# Redesigning a minibinder against the ribonuclease P protein

Our target was the ribonuclease P protein component from a Gammaproteobacteria bacterium.

Target sequence: MLTGRFTRQQRLTQASDFQNVFANPCVKQGDASMLLLGKKNNQETARLGLAVAKKQLKLAVSRNRFKRLTRESFRQHLNVIKGFDIVVVARSGALRKTNQELLELLSKNWHILSKKCEN

Starting binder: MSELEKIYEKKLEKIEDKSKDDDKALEVMSKKYDKSPNKKVAGLVMSAYIMFEDDEEEGVKLLAEEMEKFDEKEKEEVLKMLEDMIKELEE

Modelled complex:
């Protein structure tokens, strides 16, 4: 669960927000590196929730790397994903990928989400 | 902690413990989620488990609090999904 003081416009921070995405998805996308679920929101903004559990990524540096890359990619794709609440779940396969590979995968997944959630 | 919360905790612990590979339980859970006709139930189970992997008390709390809002059929479906997870991971 992510912690800290919130930029609510861009973060899903409460357990109920997290569960709401899972109960009402327009898309579920992923592979061995990550799992993404998304739903439409009623806003002009995108919101991101991160689930980066110790069981998946045991080293703090690995968890922080995943969070940083995901937030960076999210920020760079706001025009593609605005209007969606998105949860990204880290999976252990991310350990075997370079930063560039993860950024490419994230970029691909944002566009897939946008296309599948257009309707 | 209520008796129901202890039951939920034990089931989530079994699922996590039977996942010898860190990713196996999440993989099985994701597949059951995809096949479920009722994402209200499957979504709660999946989100509670994902949260449980990071913070056991928060995962149990989410499951218990949302279950209180469910009708009896929905509660039975949650428990069935948890039991099905346990059985499948034993294979």
């Amino acid at each position: 669960m992510l912690t800290g003081r919130f930029t609510r416009q861009q973060r899903l921070t409460q357990a109920s927000d997290f569960q709401n995405v899972f109960a009402n998805p327009c898309v579920k996308q992923g592979d061995a590196s990550m799992l993404l679920l998304g739903k439409k929101n009623n806003q002009e903004t995108a919101r991101l929730g991160l689930a980066v559990a110790k069981k998946q990524l045991k080293l703090a540096v690995s968890r922080n790397r995943f969070k940083r890359l995901t937030r960076e990619s999210f920020r760079q794709h706001l025009n593609v994903i605005k209007g969606f609440d998105i949860v990204v779940v880290a999976r252990s396969g991310a350990l075997r990928k370079t930063n560039q590979e993860l950024l490419e995968l994230l970029s691909k997944n944002w566009h897939i989400l946008s296309k599948k959630c257009e309707n | 902690m209520s008796e129901l919360e202890k039951i939920y905790e034990k089931k989530l612990e079994k699922i996590e413990d039977k996942s010898k590979d860190d990713d196996k339980a999440l993989e099985v859970m994701s597949k059951k989620y995809d096949k479920s006709p009722n994402k209200k139930v499957a979504g709660l189970v999946m989100s509670a488990y994902i949260m449980f992997e990071d913070d056991e008390e928060e995962g149990v709390k989410l499951l218990a609090e949302e279950m209180e809002k469910f009708d009896e059929k929905e509660k039975e479906e949650v428990l069935k999904m948890l039991e099905d997870m346990i059985k499948e991971l034993e294979e």

Every structure and outcome you will meet here is a computer prediction, untested by experiment.

## 1. Ser19Asp

We began with Ser19Asp, and the binder was predicted to bind much less readily. Ser19, in a binder loop, only grazed the target's Lys55. You might expect aspartate to pair with that lysine, but it made no steady target contact. Binder Ser47 and Glu66 even gained contacts with target Gln19, so the contacts left this loss unexplained.

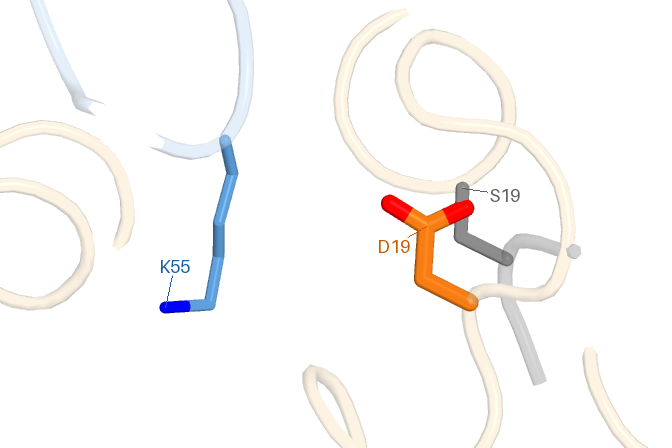
Ser19Asp near target Lys55, with the old side chain gray, the new one orange and target residues blue, as in every close-up. Throughout, dashed lines are the polar contacts of just the one model drawn; the text follows the consensus of the predictions, so the two can differ.

## 2. Leu44Ala

Leu44Ala was predicted to weaken binding sharply. Leu44, on the binder's third helix, had rested against target Gln19, and with alanine there the complex could no longer be modelled with confidence. A lone methyl group was probably too small to support either that contact or the helix's own packing.

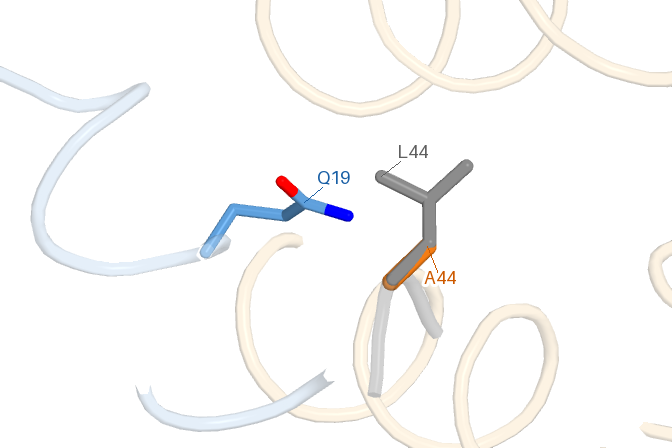
Leu44Ala beside target Gln19, with the variant laid onto the earlier pose.

## 3. Glu16Asp, Asp23Glu and Met46Lys

Relative to the running best, still our starting design, Glu16Asp, Asp23Glu and Met46Lys greatly weakened the predicted association. No reliable arrangement emerged. Originally, Glu16 had touched target Lys55, Asp23 had formed a salt bridge with target Arg91, and Met46 had lain against target Phe22. Putting a charge beside that aromatic ring was a plausible culprit, although the altered reach of either acid could also have mattered.

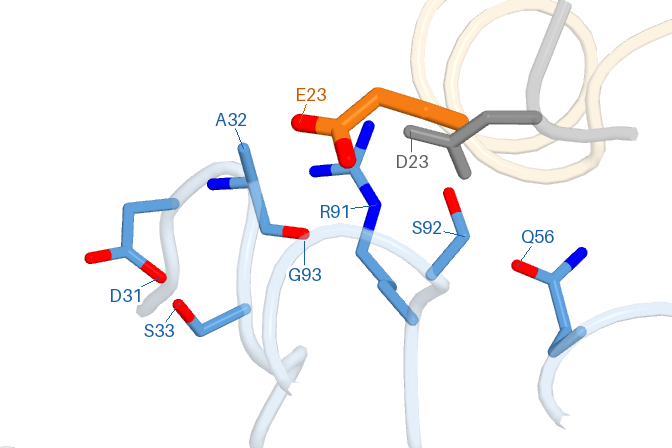
Asp23Glu near target Gln56, Arg91 and Ser92, with the variant laid onto the earlier pose.

## 4. Tyr33Trp, Met51Ala and Glu53Lys

With Tyr33Trp, Met51Ala and Glu53Lys built in, the binder was predicted to be a far looser partner. Tryptophan, on the second helix, kept tyrosine's hydrogen bond to the backbone of target Phe22 and its contact with Lys28, but traded packing against Phe22 and Leu37 for Pro25.

On the third helix, alanine gave up methionine's contacts with target Ala15 and Phe18. The new Lys53 lost the hydrogen bond to target Gln56 and brought positive charge beside target Lys55. Any of the three could have hurt.

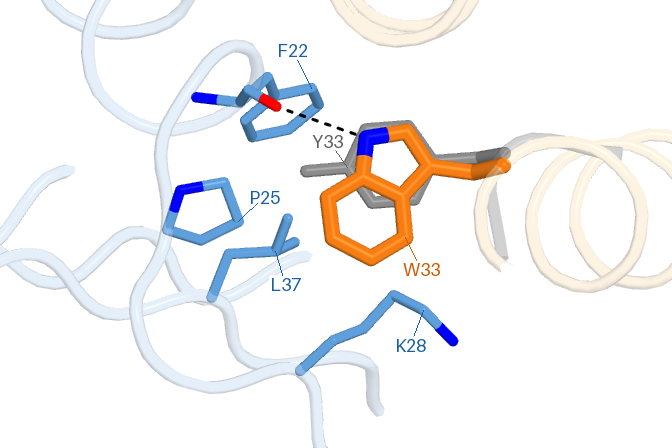
Tyr33Trp among target Phe22, Pro25, Lys28 and Leu37.

## 5. Asp22Leu

The computed affinity of the Asp22Leu variant came out behind the running best. Asp22, on the second helix, had formed salt bridges with target Lys55 and Lys58, and its backbone had hydrogen-bonded to target Gln56. Leucine merely leaned on Gln56. Binder Glu53 also let go of Lys55 and Gln56, suggesting that this whole edge had shifted in a way that new contacts elsewhere did not repay.

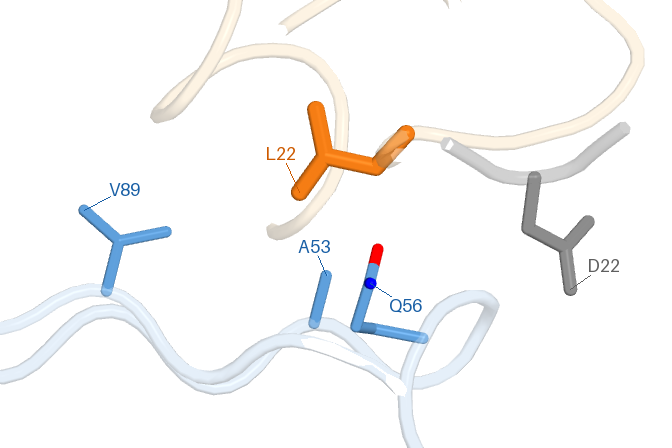
Asp22Leu with target Ala53, Gln56 and Val89, the old binder laid onto the new pose.

## 6. Leu26Val, Glu27Asp and Glu53Asp

As a result of Leu26Val, Glu27Asp and Glu53Asp, predicted affinity was lost. Notice that each mutation shortened a side chain. Leu26 had packed against target Arg91, which valine only brushed, while Asp27 preserved the salt bridge to that arginine. Asp53 settled against target Ala53, abandoning Lys55 and Gln56. Reach therefore seemed important at position 26, position 53 or both.

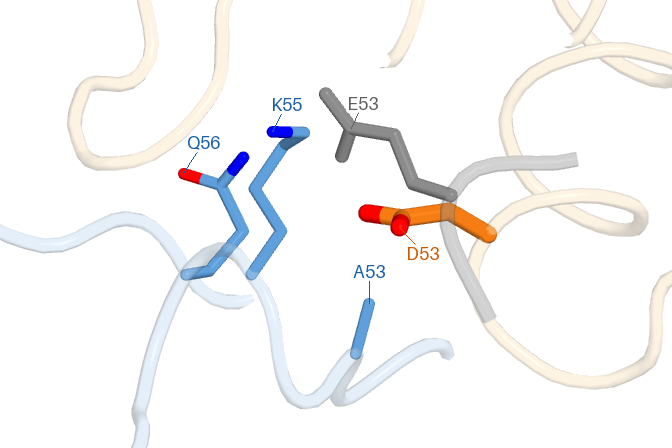
Glu53Asp beside target Ala53, Lys55 and Gln56.

## 7. Glu27Met, Lys40Val and Glu66Asp

Carrying Glu27Met, Lys40Val and Glu66Asp, the binder was expected to bind much less readily, and its placement became uncertain. Glu27 had formed a salt bridge with target Arg91, something methionine cannot do, whereas Lys40 and Glu66 had only skimmed the target around Gln19. The missing bridge was the simplest explanation, though this variant did not isolate it.

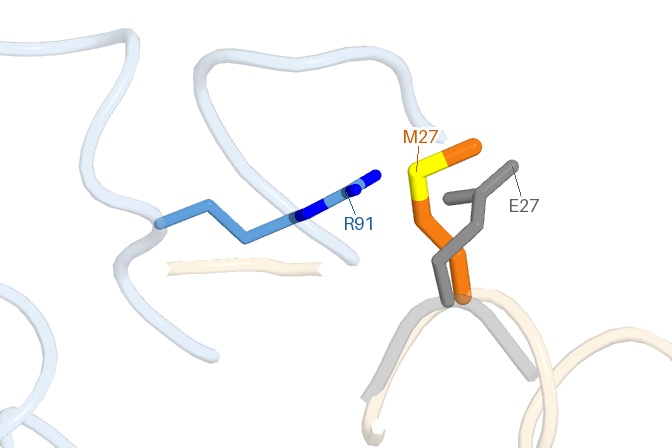
Glu27Met beside target Arg91, with the variant laid onto the earlier pose.

## 8. Ile50Lys

In the calculations, Ile50Lys weakened binding severely and left no convincing complex. Ile50 had pointed from the third helix into a hydrophobic patch formed by target Phe18, Phe22 and Val89. Burying a lysine there would strip water from its charge without offering a partner, which probably explained the result.

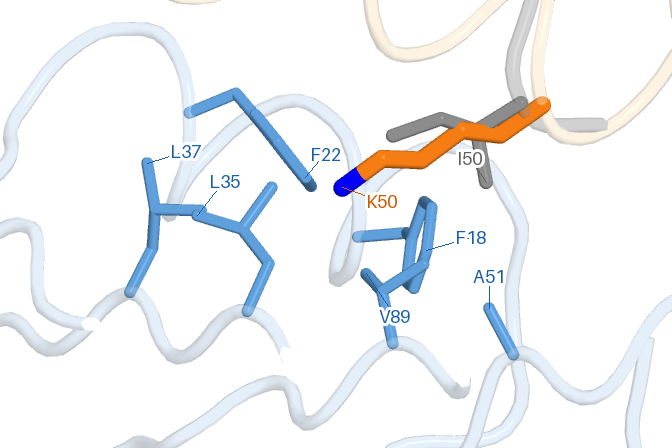
Ile50Lys facing target Phe18, Phe22 and Val89, with the variant laid onto the earlier pose.

## 9. Ser19Ala, Ile50Val and Glu53Leu

Compared with the running best, Ser19Ala, Ile50Val and Glu53Leu made the predicted association much weaker. The binder docked differently. Ala19, like serine, hardly reached target Lys55, and Val50 kept target Phe18 and Phe22 but lost Val89. Leu53 lay against target Ala51 and Ala53 instead of Lys55 and Gln56. Losing glutamate's polar anchor may have let the binder slide, but with three mutations we could not be sure.

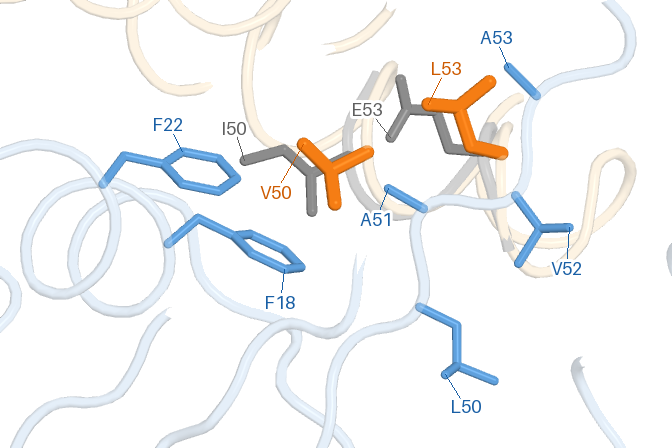
Glu53Leu and Ile50Val with target Phe18, Phe22, Ala51 and Ala53, the old binder laid onto the new pose.

## 10. Tyr49Arg

Engineering in Tyr49Arg gave the target a far looser predicted partner, with no dependable docking arrangement. Tyr49, on the third helix, had only just reached target Lys55, so lost contact explained little. Arginine might have been repelled by that lysine, or the tyrosine might have helped hold the binder's helices together.

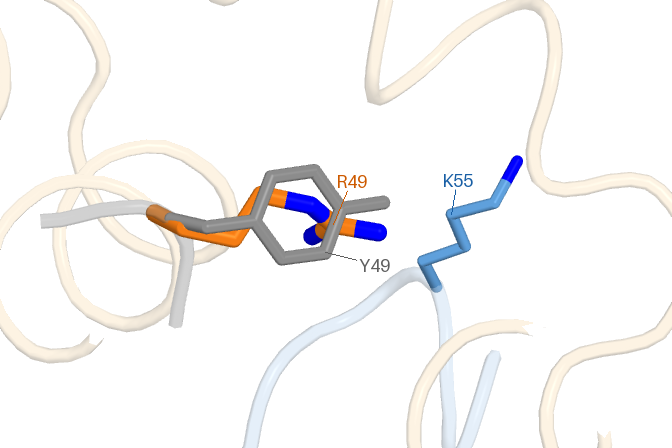
Tyr49Arg near target Lys55.

## 11. Tyr33Phe

The modelled affinity of the Tyr33Phe variant fell far behind the running best. Here we removed just a hydroxyl, and with it the hydrogen bond to the backbone of target Phe22. The ring left Phe22 and Leu37 and rested on Pro25 and Lys28, while binder Glu16 and Asp22 lost their packing against target Lys55.

Recall that tryptophan had kept the hydrogen bond yet shifted similarly. Tyrosine apparently supplied both the right donor and the right shape.

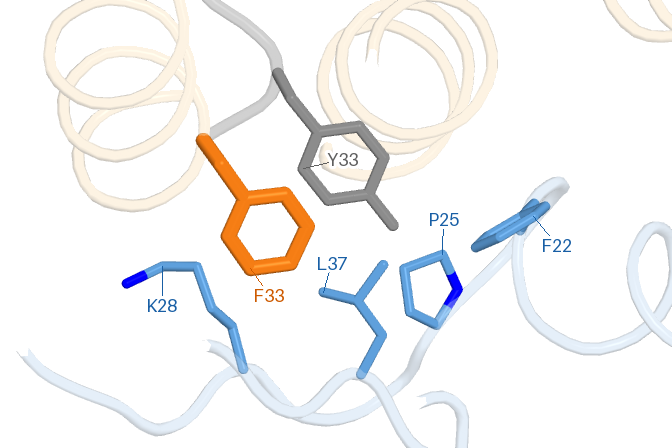
Tyr33Phe among target Phe22, Pro25, Lys28 and Leu37.

## 12. Glu66Gln

As a result of Glu66Gln, predicted affinity was gained, and this variant became the running best. Position 66 sat on the fourth helix, at the rim of the interface. Glutamate had grazed target Gln19, and glutamine lightly touched both Ser16 and Gln19. A neutral amide may have suited these uncharged polar neighbours better, although such faint contacts offered little explanation.

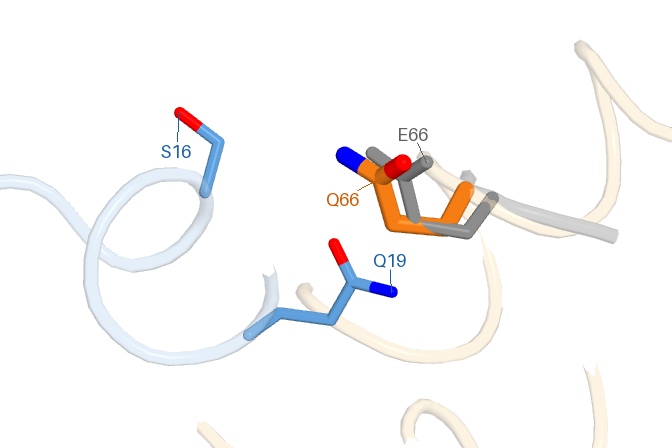
Glu66Gln beside target Ser16 and Gln19.

## 13. Ile7Tyr, Met46Leu and Asp54Met

With Ile7Tyr, Met46Leu and Asp54Met, the binder was predicted to bind about as before, so none was carried forward from this variant. Position 7 made no steady target contact either way, and Leu46 packed against target Phe22 as methionine had. Met54 spread across target Ala51, Val52 and Ala53, where aspartate had touched only Ala53. That broader contact either added little or was offset by the other mutations.

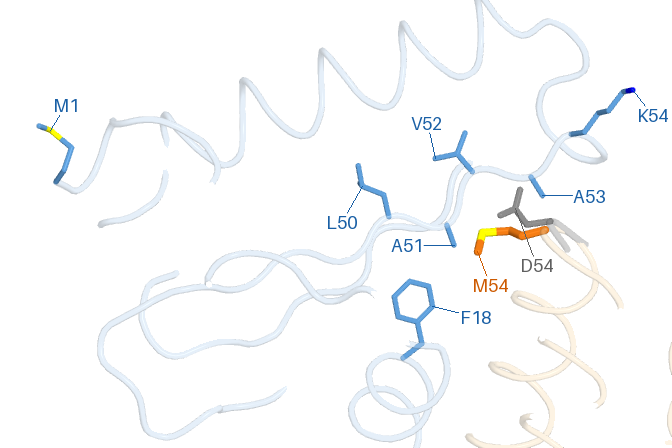
Asp54Met with target Phe18, Ala51, Val52 and Ala53.

## 14. Glu16Leu, Ser30His and Ile50His

Glu16Leu, Ser30His and Ile50His together were predicted to weaken binding drastically. The complex could not be placed reliably. In the running best, Glu16 had contacted target Lys55, Ser30 had hydrogen-bonded to target Lys28, and Ile50 had nestled against target Phe22 and Val89. A polar ring in that hydrophobic patch echoed the trouble with lysine, though histidine might equally have crowded position 30.

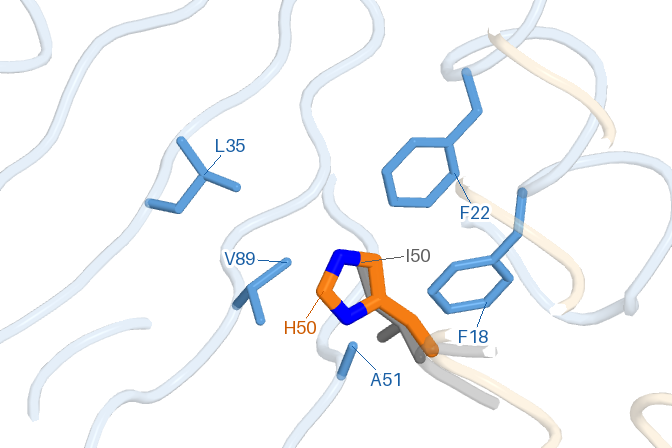
Ile50His facing target Phe18, Phe22 and Val89.

## 15. Asp23Leu, Tyr33Asn and Asp34Ser

Relative to the running best, Asp23Leu, Tyr33Asn and Asp34Ser greatly weakened the computed association. Again, no trustworthy complex formed. These mutations removed Asp23's links to target Gln56 and Arg91, Tyr33's ring against target Phe22 and Leu37, and Asp34's salt bridge with target Lys28. The second helix had probably lost too many anchors at once, and we could not separate their contributions.

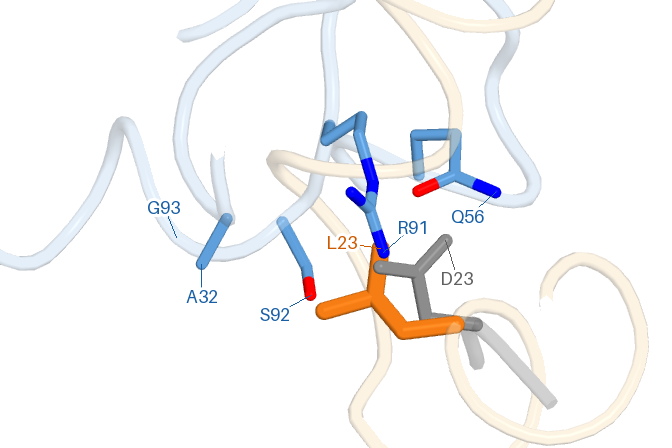
Asp23Leu near target Gln56, Arg91 and Ser92, with the variant laid onto the earlier pose.

## 16. Glu16Ile, Asp22Pro and Asp54Met

Once Glu16Ile, Asp22Pro and Asp54Met were introduced, the target had a tighter predicted partner, and all three entered the running best. Ile16, on the first helix, packed against target Lys55, though without the earlier backbone hydrogen bond. Pro22 gave up the salt bridge to target Lys58 but, unlike leucine, kept the backbone hydrogen bond to Gln56 and packed against Lys55. Proline may also have steadied the start of the second helix.

Met54 again covered target Ala51, Val52 and Ala53. It had appeared before without a net gain, so we could not credit it alone.

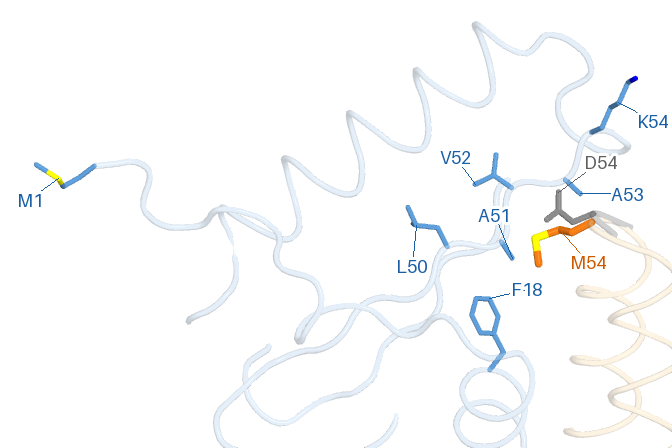
Asp54Met with target Phe18, Ala51, Val52 and Ala53.

## 17. Ile50Val

The predicted affinity of the Ile50Val variant came out about even with the running best, which we kept. Valine touched target Phe22 and Val89 just as isoleucine had. The patch seemed to tolerate a slightly smaller hydrophobic side chain, suggesting that valine alone had not caused the loss in variant 9, although the surrounding binder had since changed.

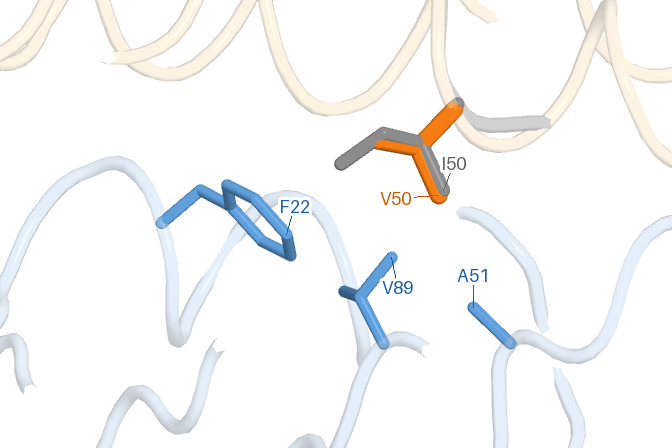
Ile50Val with target Phe22, Ala51 and Val89.

## 18. Lys24Glu, Ile50Val and Met51Val

With Lys24Glu, Ile50Val and Met51Val, predicted affinity rose, and all three were kept. Val50 retained target Phe22 and Val89. Val51 held on to target Ala15 but released Phe18, which binder Met54 now reached, perhaps because the smaller neighbours made room.

Position 24 had no steady target contact before or after, though extra negative charge could have suited this basic target. Since Ile50Val alone had changed little, the gain probably involved the other mutations or their combination.

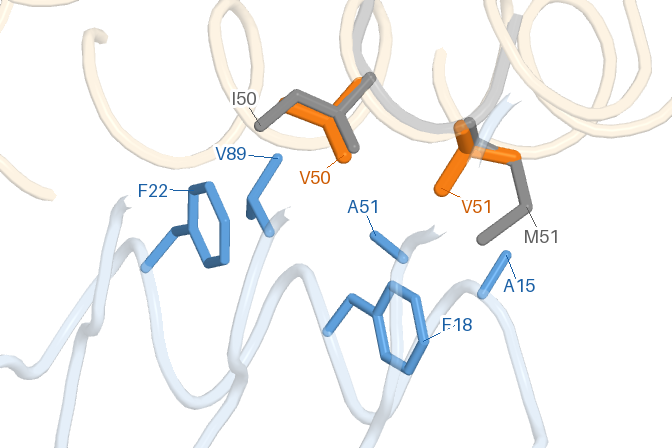
Ile50Val and Met51Val with target Ala15, Phe18, Phe22 and Val89.

## What this target wants from a binder

That last variant was the best overall, with a confidently modelled interface and far better predicted binding than the start. It carried Glu16Ile, Asp22Pro, Lys24Glu, Ile50Val, Met51Val, Asp54Met and Glu66Gln.

Final binder: MSELEKIYEKKLEKIIDKSKDPDEALEVMSKKYDKSPNKKVAGLVMSAYVVFEMDEEEGVKLLAEQMEKFDEKEKEEVLKMLEDMIKELEE

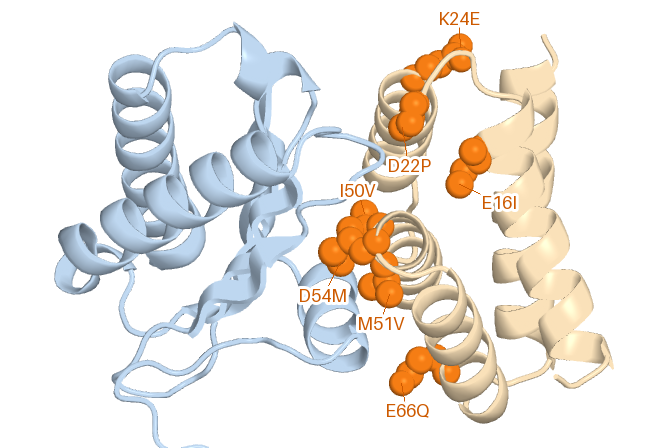
The final complex, with the target pale blue, the binder pale orange and side chains that differ from the start shown as orange spheres.

So what should you take away? The predictions favored a hydrophobic centre, with binder positions 46, 50, 51 and 54 covering target Ala15, Phe18, Phe22, Val89 and the stretch from Ala51 to Ala53. Methionine or leucine appeared acceptable at 46, and isoleucine or valine at 50, while valine at 51 accompanied methionine at 54. Beside that centre, they favored tyrosine at 33, both packing against target Phe22 and bonding to its backbone.

Around the edge, the preferred designs kept Asp23, Leu26 and Glu27 against target Arg91, Ser30 and Asp34 against target Lys28, and Glu53 against target Lys55 and Gln56. Ile16 and Pro22, adopted together, offered Lys55 nonpolar packing, and neutral Gln66 was preferred beside target Gln19.

Finally, the predictions argued against charged or polar side chains in the hydrophobic centre, added positive charge near target Lys55, and replacing binder Tyr33 or Glu53, although Glu53 was only ever changed alongside other residues. They also warned against treating light contacts as free positions, since Ser19Asp, Leu44Ala and Tyr49Arg each brought a large predicted loss on its own.